# Exploring a minibinder against alkyl hydroperoxide reductase C

The binder covers a surface of alkyl hydroperoxide reductase C made of one helix and several neighboring loops. Exposed aromatic and aliphatic side chains lie there among charged and polar ones.

Target sequence: MLTIGDKFPNYKLKAAVGTDIESAFTEIENTTYEGKWQLVFFYPKDFTFVCPTEIKAFSDLSDEFADRDCQVLAASTDTEFVHLAWRQHHEDLKDLQIPMLADVKRELSSALGILHPEEGVATRATFLVDPQGIIRHVSVTDMSVGRNPKEVLRILDALQTDELCPCNWQPGDDVLKAA

Starting binder, a 94-residue minibinder: GHHLSNLSDDTIDEMIDRLEELADYYEDRLEDDDNRAENPLAREMLDGMIYILEILRDKGGAEEARRALIDMIDRFEEYYGEDPYIDEVEDYLQ

The two are predicted to dock like this:
């Protein structure tokens, strides 16, 4: 599995945006958001009971991430057509503000080392990638626990200080001075 | 045959009819306490399949849309088991 300090893999993937078939599909690659941070979070499958509320939670914070020059991206191994159908038919997903990447060939999930060996779907991994394409935070969350997008936002704030942030740091707290 | 490459509008309409009948079955059971949580997801999946079939009928076939249907059928069967109406739709997609 790739971790902090590793380069996030090059990718070029179809994505679903919005709910209108005439404009719902685009292509996103690792250079689409050049100069920005990227939060790429993976989930196993579309059309499940649990994942929609989590995806909505990340999307509800997307303006906060955008204020910090960070693009939020959801990803699974389902096709862009499955993504679109789900956005159309699930109440929590109709107004998503974030793209859903279609890692259909499993190339990105495999390169990251997060493809489940038996199920062939992505694990619930969260990657925070800096503007130079370097992974600065990674977590993989057990199936029984919903992720906390606000914690990722806190980590992004801390990383953007370029200072040493102490334990339990919150935005506005003091930082540690090297000298 | 050449079912995957040459689905007629009449065949797509028959597939939609099968899925609508199954969706009505799950709709009638939405208020059943024994199946309440499962029935909304089943309906969503069937409605999603119908939507993709309507795209195929109205805008022409994309291989990605056919793959999406196969994936959704496999997932539906994983969750709810095999069903004759689903098997009929799957047979047309082979």
């Amino acid at each position: 599995m790739l971790t902090i300090g590793d380069k996030f893999p090059n990718y070029k993937l179809k994505a679903a945006v919005g709910t209108d078939i005439e404009s719902a599909f685009t292509e996103i690659e690792n250079t689409t958001y050049e100069g920005k941070w990227q939060l790429v979070f993976f989930y196993p499958k579309d059309f499940t009971f649990v994942c929609p509320t989590e995806i909505k939670a990340f999307s509800d914070l997307s303006d906060e991430f955008a204020d910090r020059d960070c693009q939020v991206l959801a990803a699974s191994t389902d096709t862009e057509f499955v993504h679109l159908a789900w956005r159309q038919h699930h109440e929590d997903l109709k107004d998503l503000q974030i793209p859903m990447l279609a890692d259909v060939k499993r190339e990105l999930s495999s390169a990251l080392g997060i493809l489940h060996p038996e199920e062939g779907v992505a694990t619930r991994a969260t990657f925070l990638v800096d503007p130079q394409g370097i992974i600065r935070h990674v977590s993989v969350t057990d199936m029984s626990v919903g992720r906390n997008p606000k914690e990722v936002l806190r980590i992004l704030d801390a990383l953007q200080t370029d200072e040493l942030c102490p334990c339990n740091w919150q935005p506005g707290d003091d930082v540690l001075k090297a000298a | 045959g050449h079912h995957l490459s040459n689905l007629s509008d009449d065949t797509i309409d028959e597939m939609i009819d099968r899925l609508e009948e199954l969706a009505d079955y799950y709709e009638d059971r939405l208020e059943d306490d024994d199946n309440r949580a499962e029935n909304p997801l089943a309906r969503e999946m069937l409605d999603g399949m119908i939507y993709i079939l309507e795209i195929l009928r109205d805008k022409g076939g994309a291989e990605e849309a056919r793959r999406a249907l196969i994936d959704m059928i496999d997932r539906f069967e994983e969750y709810y088991g095999e069903d004759p109406y689903i098997d009929e739709v799957e047979d047309y997609l082979q």

The target's helix presents Phe81, Val82, Leu84, Ala85, Gln88 and His89. One loop carries Lys45, Asp46, Phe47, Thr48 and Phe49, and others contribute Ile21, Glu22, Asp78 and Thr79. The binder meets them with its helices 2 and 3.

Every structure and binding effect here comes from computation, not from measurement. Each candidate is made from, and compared with, the best design so far, called the reference. Mutations always refer to the binder.

## D13N

Problem: What happens when D13N removes a negative charge from helix 1?

Solution: The mutation is predicted to be harmless, with no advantage either. Neither Asp13 nor Asn13 keeps a steady contact with the target, which probably explains the indifference. Elsewhere, binder Lys59 loses its packing against target Ile21 at no apparent cost. The starting design remains the reference.

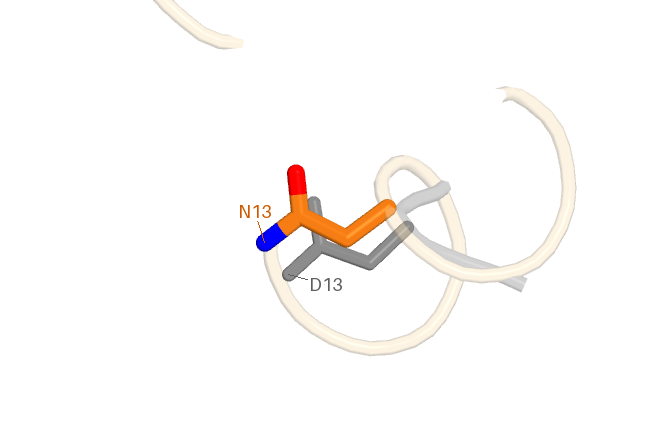
D13N, with the old side chain gray and the new one orange; target residues, blue in these close-ups, are too distant to appear. Dashes in these pictures mark polar contacts in a single prediction; the description keeps to bonds found in a majority of the models.

## A65D and Y79H

Problem: How does a candidate with A65D and Y79H, both in helix 3, fare?

Solution: It is predicted to bind far worse, and the reference stands. Binder Ala65 originally rests against target Phe81, while Tyr79 only grazes target Lys45, Phe47 and Thr48. The candidate cannot be placed reliably on the target. Pressing a carboxylate against an aromatic ring could be costly, but the histidine may share the blame.

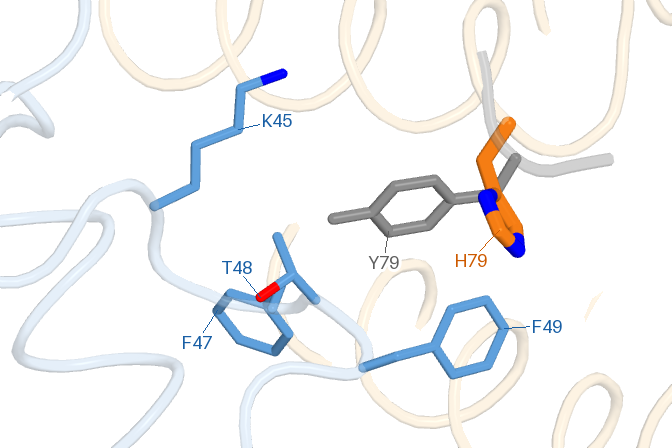
Y79H beside target Lys45, Phe47, Thr48 and Phe49.

## I55F and E78Y

Problem: What follows from two new aromatics, I55F in helix 2 and E78Y in helix 3?

Solution: The pair is computed to be strongly unfavorable and is discarded. Phe55 keeps the isoleucine's contact with target Ile21 and also reaches Phe81. Tyr78 makes no lasting contact, giving up the glutamate's salt bridge to target Lys45. Binder Ala68 gains target Thr79, while Lys59 loses Ile21. The missing salt bridge or the bulk at position 55 could each be responsible.

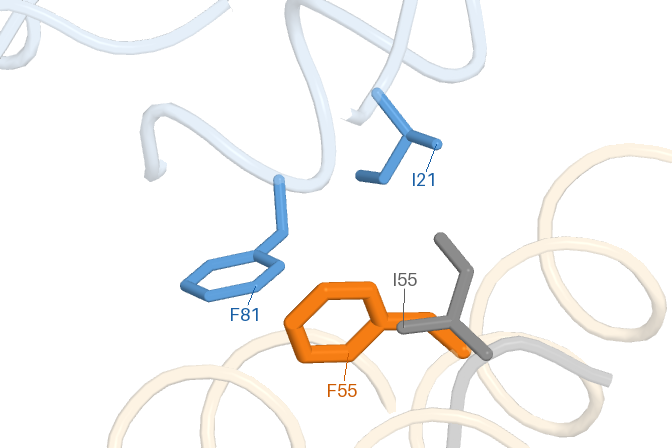
I55F with target Ile21 and Phe81.

## M45L

Problem: Does M45L, exchanging one hydrophobic residue for another in helix 2, matter?

Solution: The candidate is predicted to bind about as well as the reference, so Met45 stays. Both side chains lie against target Phe47, and binder Glu64 picks up a contact with target Glu80. Either aliphatic residue seems able to cover this part of the ring.

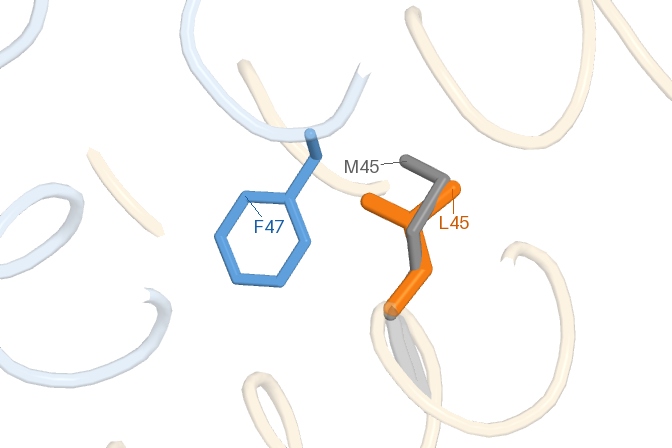
M45L next to target Phe47.

## E44M

Problem: What is the effect of E44M in helix 2?

Solution: This mutation is predicted to be helpful, and the candidate becomes the reference. Binder Glu44 sits against target Phe47 and His90 without forming a salt bridge. Methionine keeps both contacts and adds His89. A flexible, uncharged chain probably suits this cluster of rings better than a carboxylate, which is costly to shield from water.

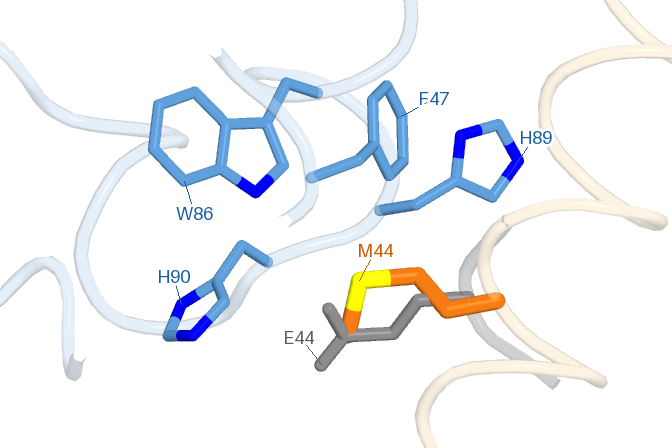
E44M among target Phe47, Trp86, His89 and His90.

## K59Y

Problem: How does the binder respond to K59Y at the end of helix 2?

Solution: It is predicted to bind much worse, so Lys59 is retained. The lysine lays its hydrocarbon stem on target Ile21 and forms a salt bridge with Glu22. Tyrosine touches both residues but cannot supply the positive charge. The charge pair therefore appears to matter more than simply covering this loop.

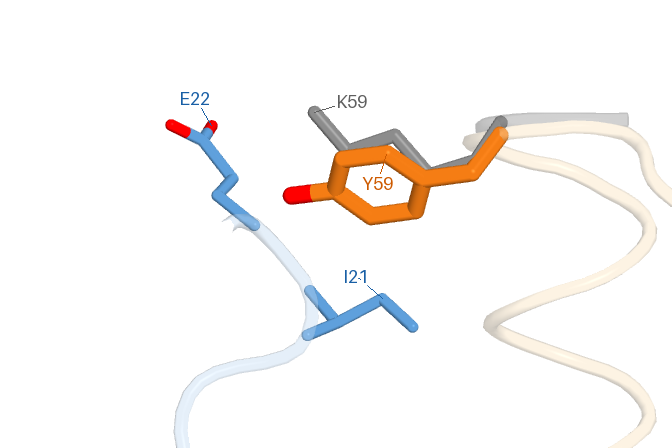
K59Y beside target Ile21 and Glu22.

## G48N

Problem: What comes of adding a side chain to helix 2 with G48N?

Solution: The mutation is computed to be highly unfavorable and is not kept. Binder Gly48 makes only glancing contact with target Ala85 and His89, yet the asparagine candidate has no dependable binding arrangement. The likely reason is space: glycine lets the helices approach closely, and asparagine would wedge a polar group between them.

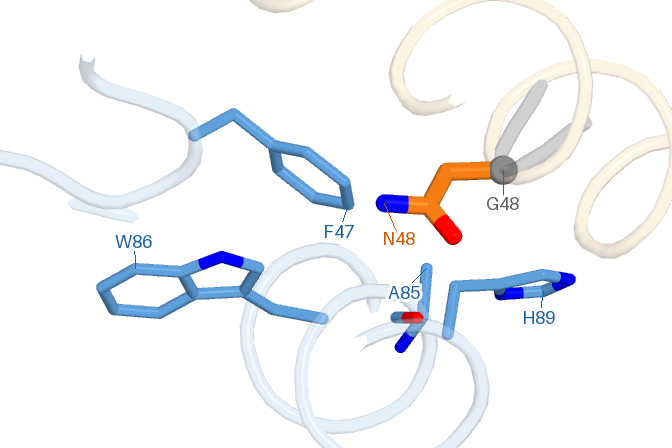
G48N laid onto the earlier design's pose, near target Phe47, Ala85, Trp86 and His89.

## D71H

Problem: Which way does D71H, in helix 3, move the prediction?

Solution: The candidate is predicted to bind worse, leaving the reference unchanged. Binder Asp71 lies near target Asp78, an apparent repulsion, and His71 has no steady target contact. These contacts do not explain the loss. One possibility is that the aspartate helps position nearby binder arginines.

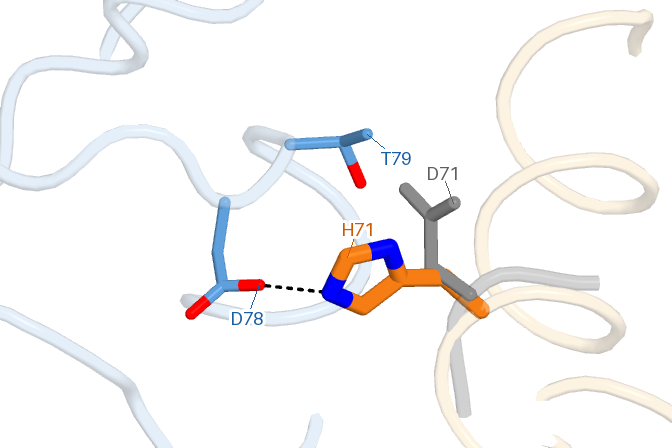
D71H near target Asp78 and Thr79.

## L41Q and Y51L

Problem: What do L41Q and Y51L do together in helix 2?

Solution: The combination is predicted to be harmful and is set aside. Binder Leu41 nestles against target Phe47, Thr48 and Phe49. Glutamine keeps Phe49 and hydrogen-bonds to the Phe47 backbone, but loses Thr48.

Binder Tyr51 spans target Leu84, Ala85, Gln88 and His89 and hydrogen-bonds to Gln88. Leucine gives up that bond and the His89 contact. Binder Ile52 also leaves target Ala85, although Ala68 gains Thr79. Reduced packing at either mutated site could explain the result.

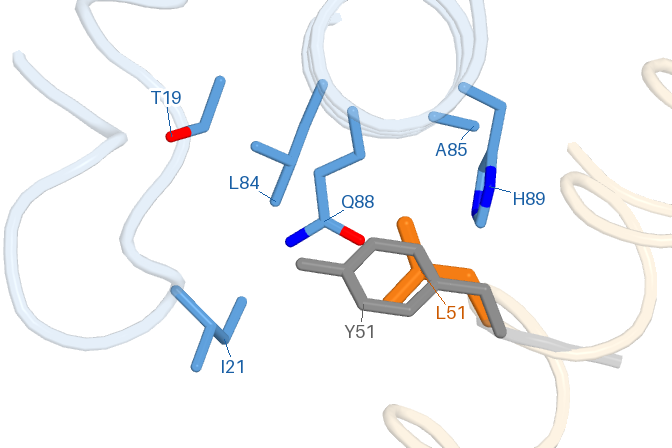
Y51L with target Leu84, Ala85, Gln88 and His89.

## M72S and E78W

Problem: How does helix 3 take M72S combined with E78W?

Solution: The candidate is predicted to bind far worse and is dropped. In the reference, binder Met72 bridges target Phe47 and Val82, and Glu78 pairs with target Lys45. No trustworthy complex emerges after the mutations. Serine is probably too short to fill the hydrophobic space, and tryptophan cannot form a salt bridge, but their effects are not separable.

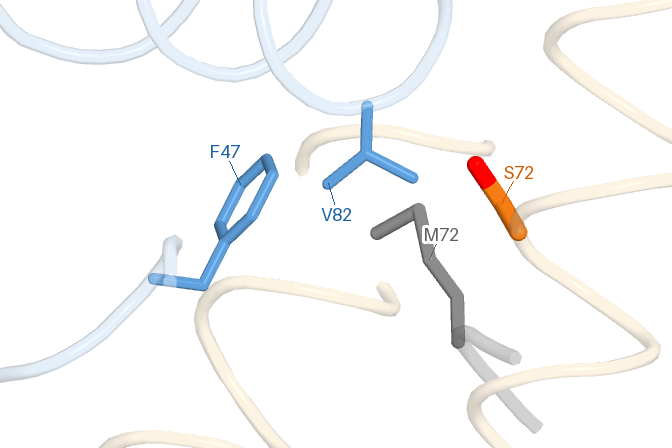
M72S with target Phe47 and Val82.

## E64N

Problem: What does E64N change near the start of helix 3?

Solution: The candidate is predicted to bind better and takes over as the reference, carrying E44M with it. Binder Glu64 touches target Phe81. Asparagine keeps that contact, adds Thr79 and Glu80, and hydrogen-bonds to Glu80. Binder Ala62 also gains target Phe81, and Arg67 gains Thr79. A short, neutral hydrogen-bond donor plausibly settles beside the target's acid more easily than another acid does.

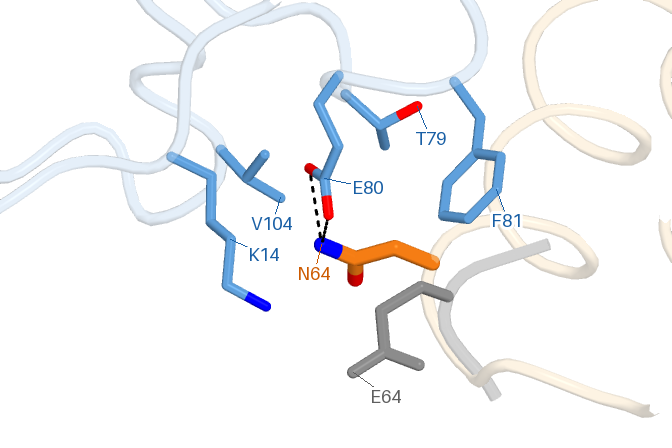
E64N with target Thr79, Glu80 and Phe81.

## L41Y and E78D

Problem: What results from L41Y in helix 2 together with E78D in helix 3?

Solution: These mutations are computed to be unfavorable, and neither is adopted. Tyr41 keeps target Thr48 and Phe49 and hydrogen-bonds to the Phe49 backbone, but loses the leucine's packing on Phe47. Binder Asp78 retains the negative charge yet loses the salt bridge to target Lys45, perhaps because it is too short.

Binder Glu38 and Asp47 also lose target Phe49 and His89, respectively, and binder Tyr79 loses a hydrogen bond to the Phe47 backbone. Either mutation might have unsettled this region.

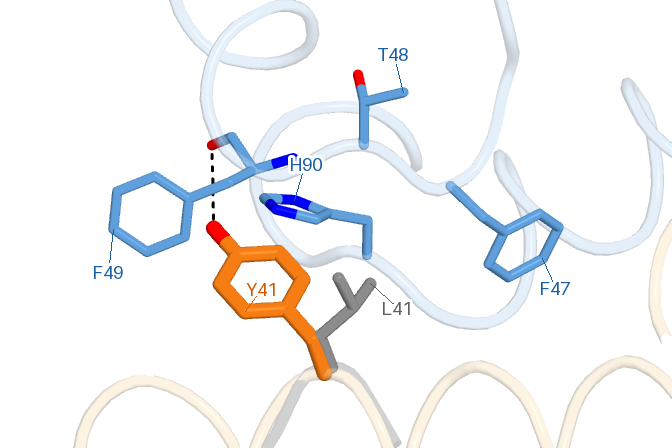
L41Y beside target Phe47, Thr48 and Phe49.

## R75Y

Problem: What is the consequence of R75Y in helix 3?

Solution: The mutation is predicted to be harmful, so Arg75 stays. Despite the nearby positive charge of target Lys45, the arginine packs against it, hydrogen-bonds to the Asp46 backbone and forms a salt bridge with Asp78. Tyrosine touches Lys45 and hydrogen-bonds to Asp78, but loses the charge pair and the backbone bond. Binder Glu38 also loses target Phe49, and Tyr79 its bond to Phe47. A neutral hydroxyl seems an incomplete substitute for arginine's charged, multi-donor tip.

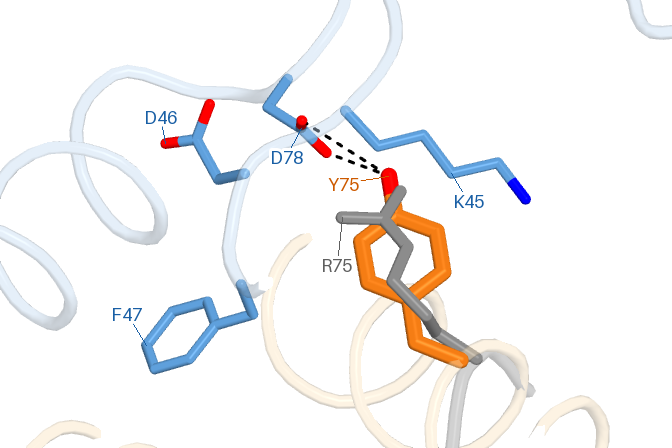
R75Y with target Lys45, Asp46, Phe47 and Asp78.

## E38K and A68G

Problem: How do E38K in helix 2 and A68G in helix 3 perform together?

Solution: They are computed to be favorable, and both join E44M and E64N in the new reference. Lys38 lies against target Phe49, as the glutamate does. Binder Ala68 contacts target Phe81, whereas Gly68 only brushes Thr79 and Val82. Binder Ile52 now reaches Phe81 and Val82, and Asn64 gains a backbone hydrogen bond with Thr79.

Removing a methyl group may allow closer seating, and lysine may suit an aromatic neighbor better than glutamate. Neither is tested alone, so the credit belongs to the pair.

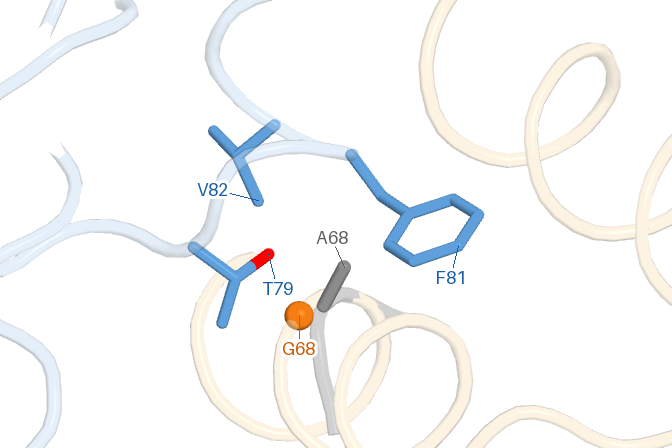
A68G near target Thr79, Phe81 and Val82.

## M72W

Problem: What happens when M72W enlarges a hydrophobic side chain in helix 3?

Solution: The candidate is predicted to bind much worse, and the reference holds. Tryptophan keeps the methionine's contact with target Phe47 but trades Val82 for Ala85. Binder Tyr79 loses its hydrogen bond to the Phe47 backbone. The rigid ring system probably fits poorly where methionine can bend. Together with the earlier serine candidate, this suggests a site that needs filling without crowding.

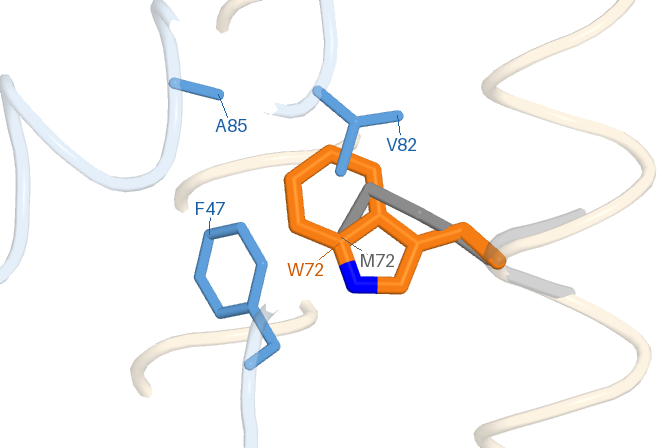
M72W among target Phe47, Val82 and Ala85.

## M44Y and M45Y

Problem: What follows from the adjacent mutations M44Y and M45Y in helix 2?

Solution: The pair is predicted to be severely harmful and is not carried forward. Both methionines rest on target Phe47, with Met44 also reaching His89 and His90. With the tyrosines, the binder's placement becomes uncertain. Their rings may overcrowd the site, though either one could be the main cause.

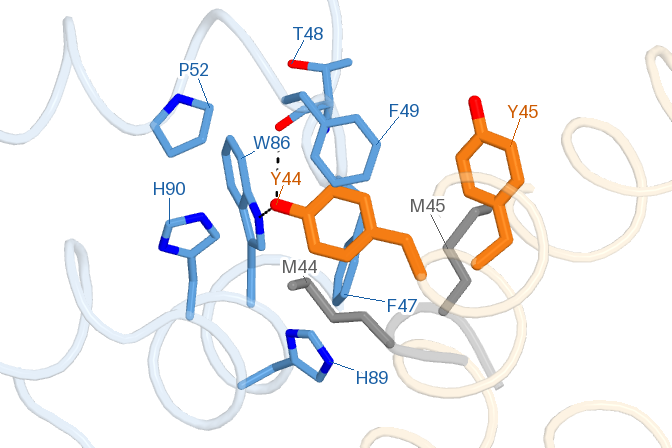
M44Y and M45Y near target Phe47, Phe49, His89 and His90.

## What the predictions favor

The best design overall combines E38K, E44M, E64N and A68G. It is predicted to bind far better than the starting design, with a confidently modelled interface.

Final binder: GHHLSNLSDDTIDEMIDRLEELADYYEDRLEDDDNRAKNPLARMMLDGMIYILEILRDKGGAENARRGLIDMIDRFEEYYGEDPYIDEVEDYLQ

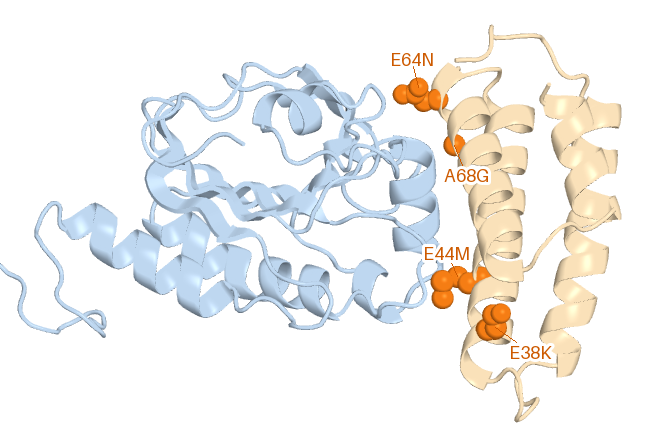
The final complex, with the target pale blue, the binder pale orange and side chains that differ from the start as orange spheres.

Around target Phe47, the predictions favor aliphatic side chains of moderate size: binder Leu41, Met44, Met72 and either methionine or leucine at 45. Along the target's helix, they favor close approach, with Gly48 and Ala65 staying small while Tyr51, Ile52 and Ile55 provide packing. Gly68 is favored in combination with Lys38, which lies against target Phe49.

The surrounding polar sites appear to need matched charge and reach. Binder Lys59 pairs with target Glu22, Arg75 with Asp78, and Glu78 with Lys45, although the evidence for binder Glu78 comes only from paired mutations. Neutral Asn64 suits target Glu80, and binder Tyr79 hydrogen-bonds to the Phe47 backbone. Binder Asp71 is preferred over histidine despite its acidic neighbor.

The predictions argue against crowding target Phe47 with new aromatic rings, putting larger polar groups where the helices come closest, and trading salt bridges for packing alone.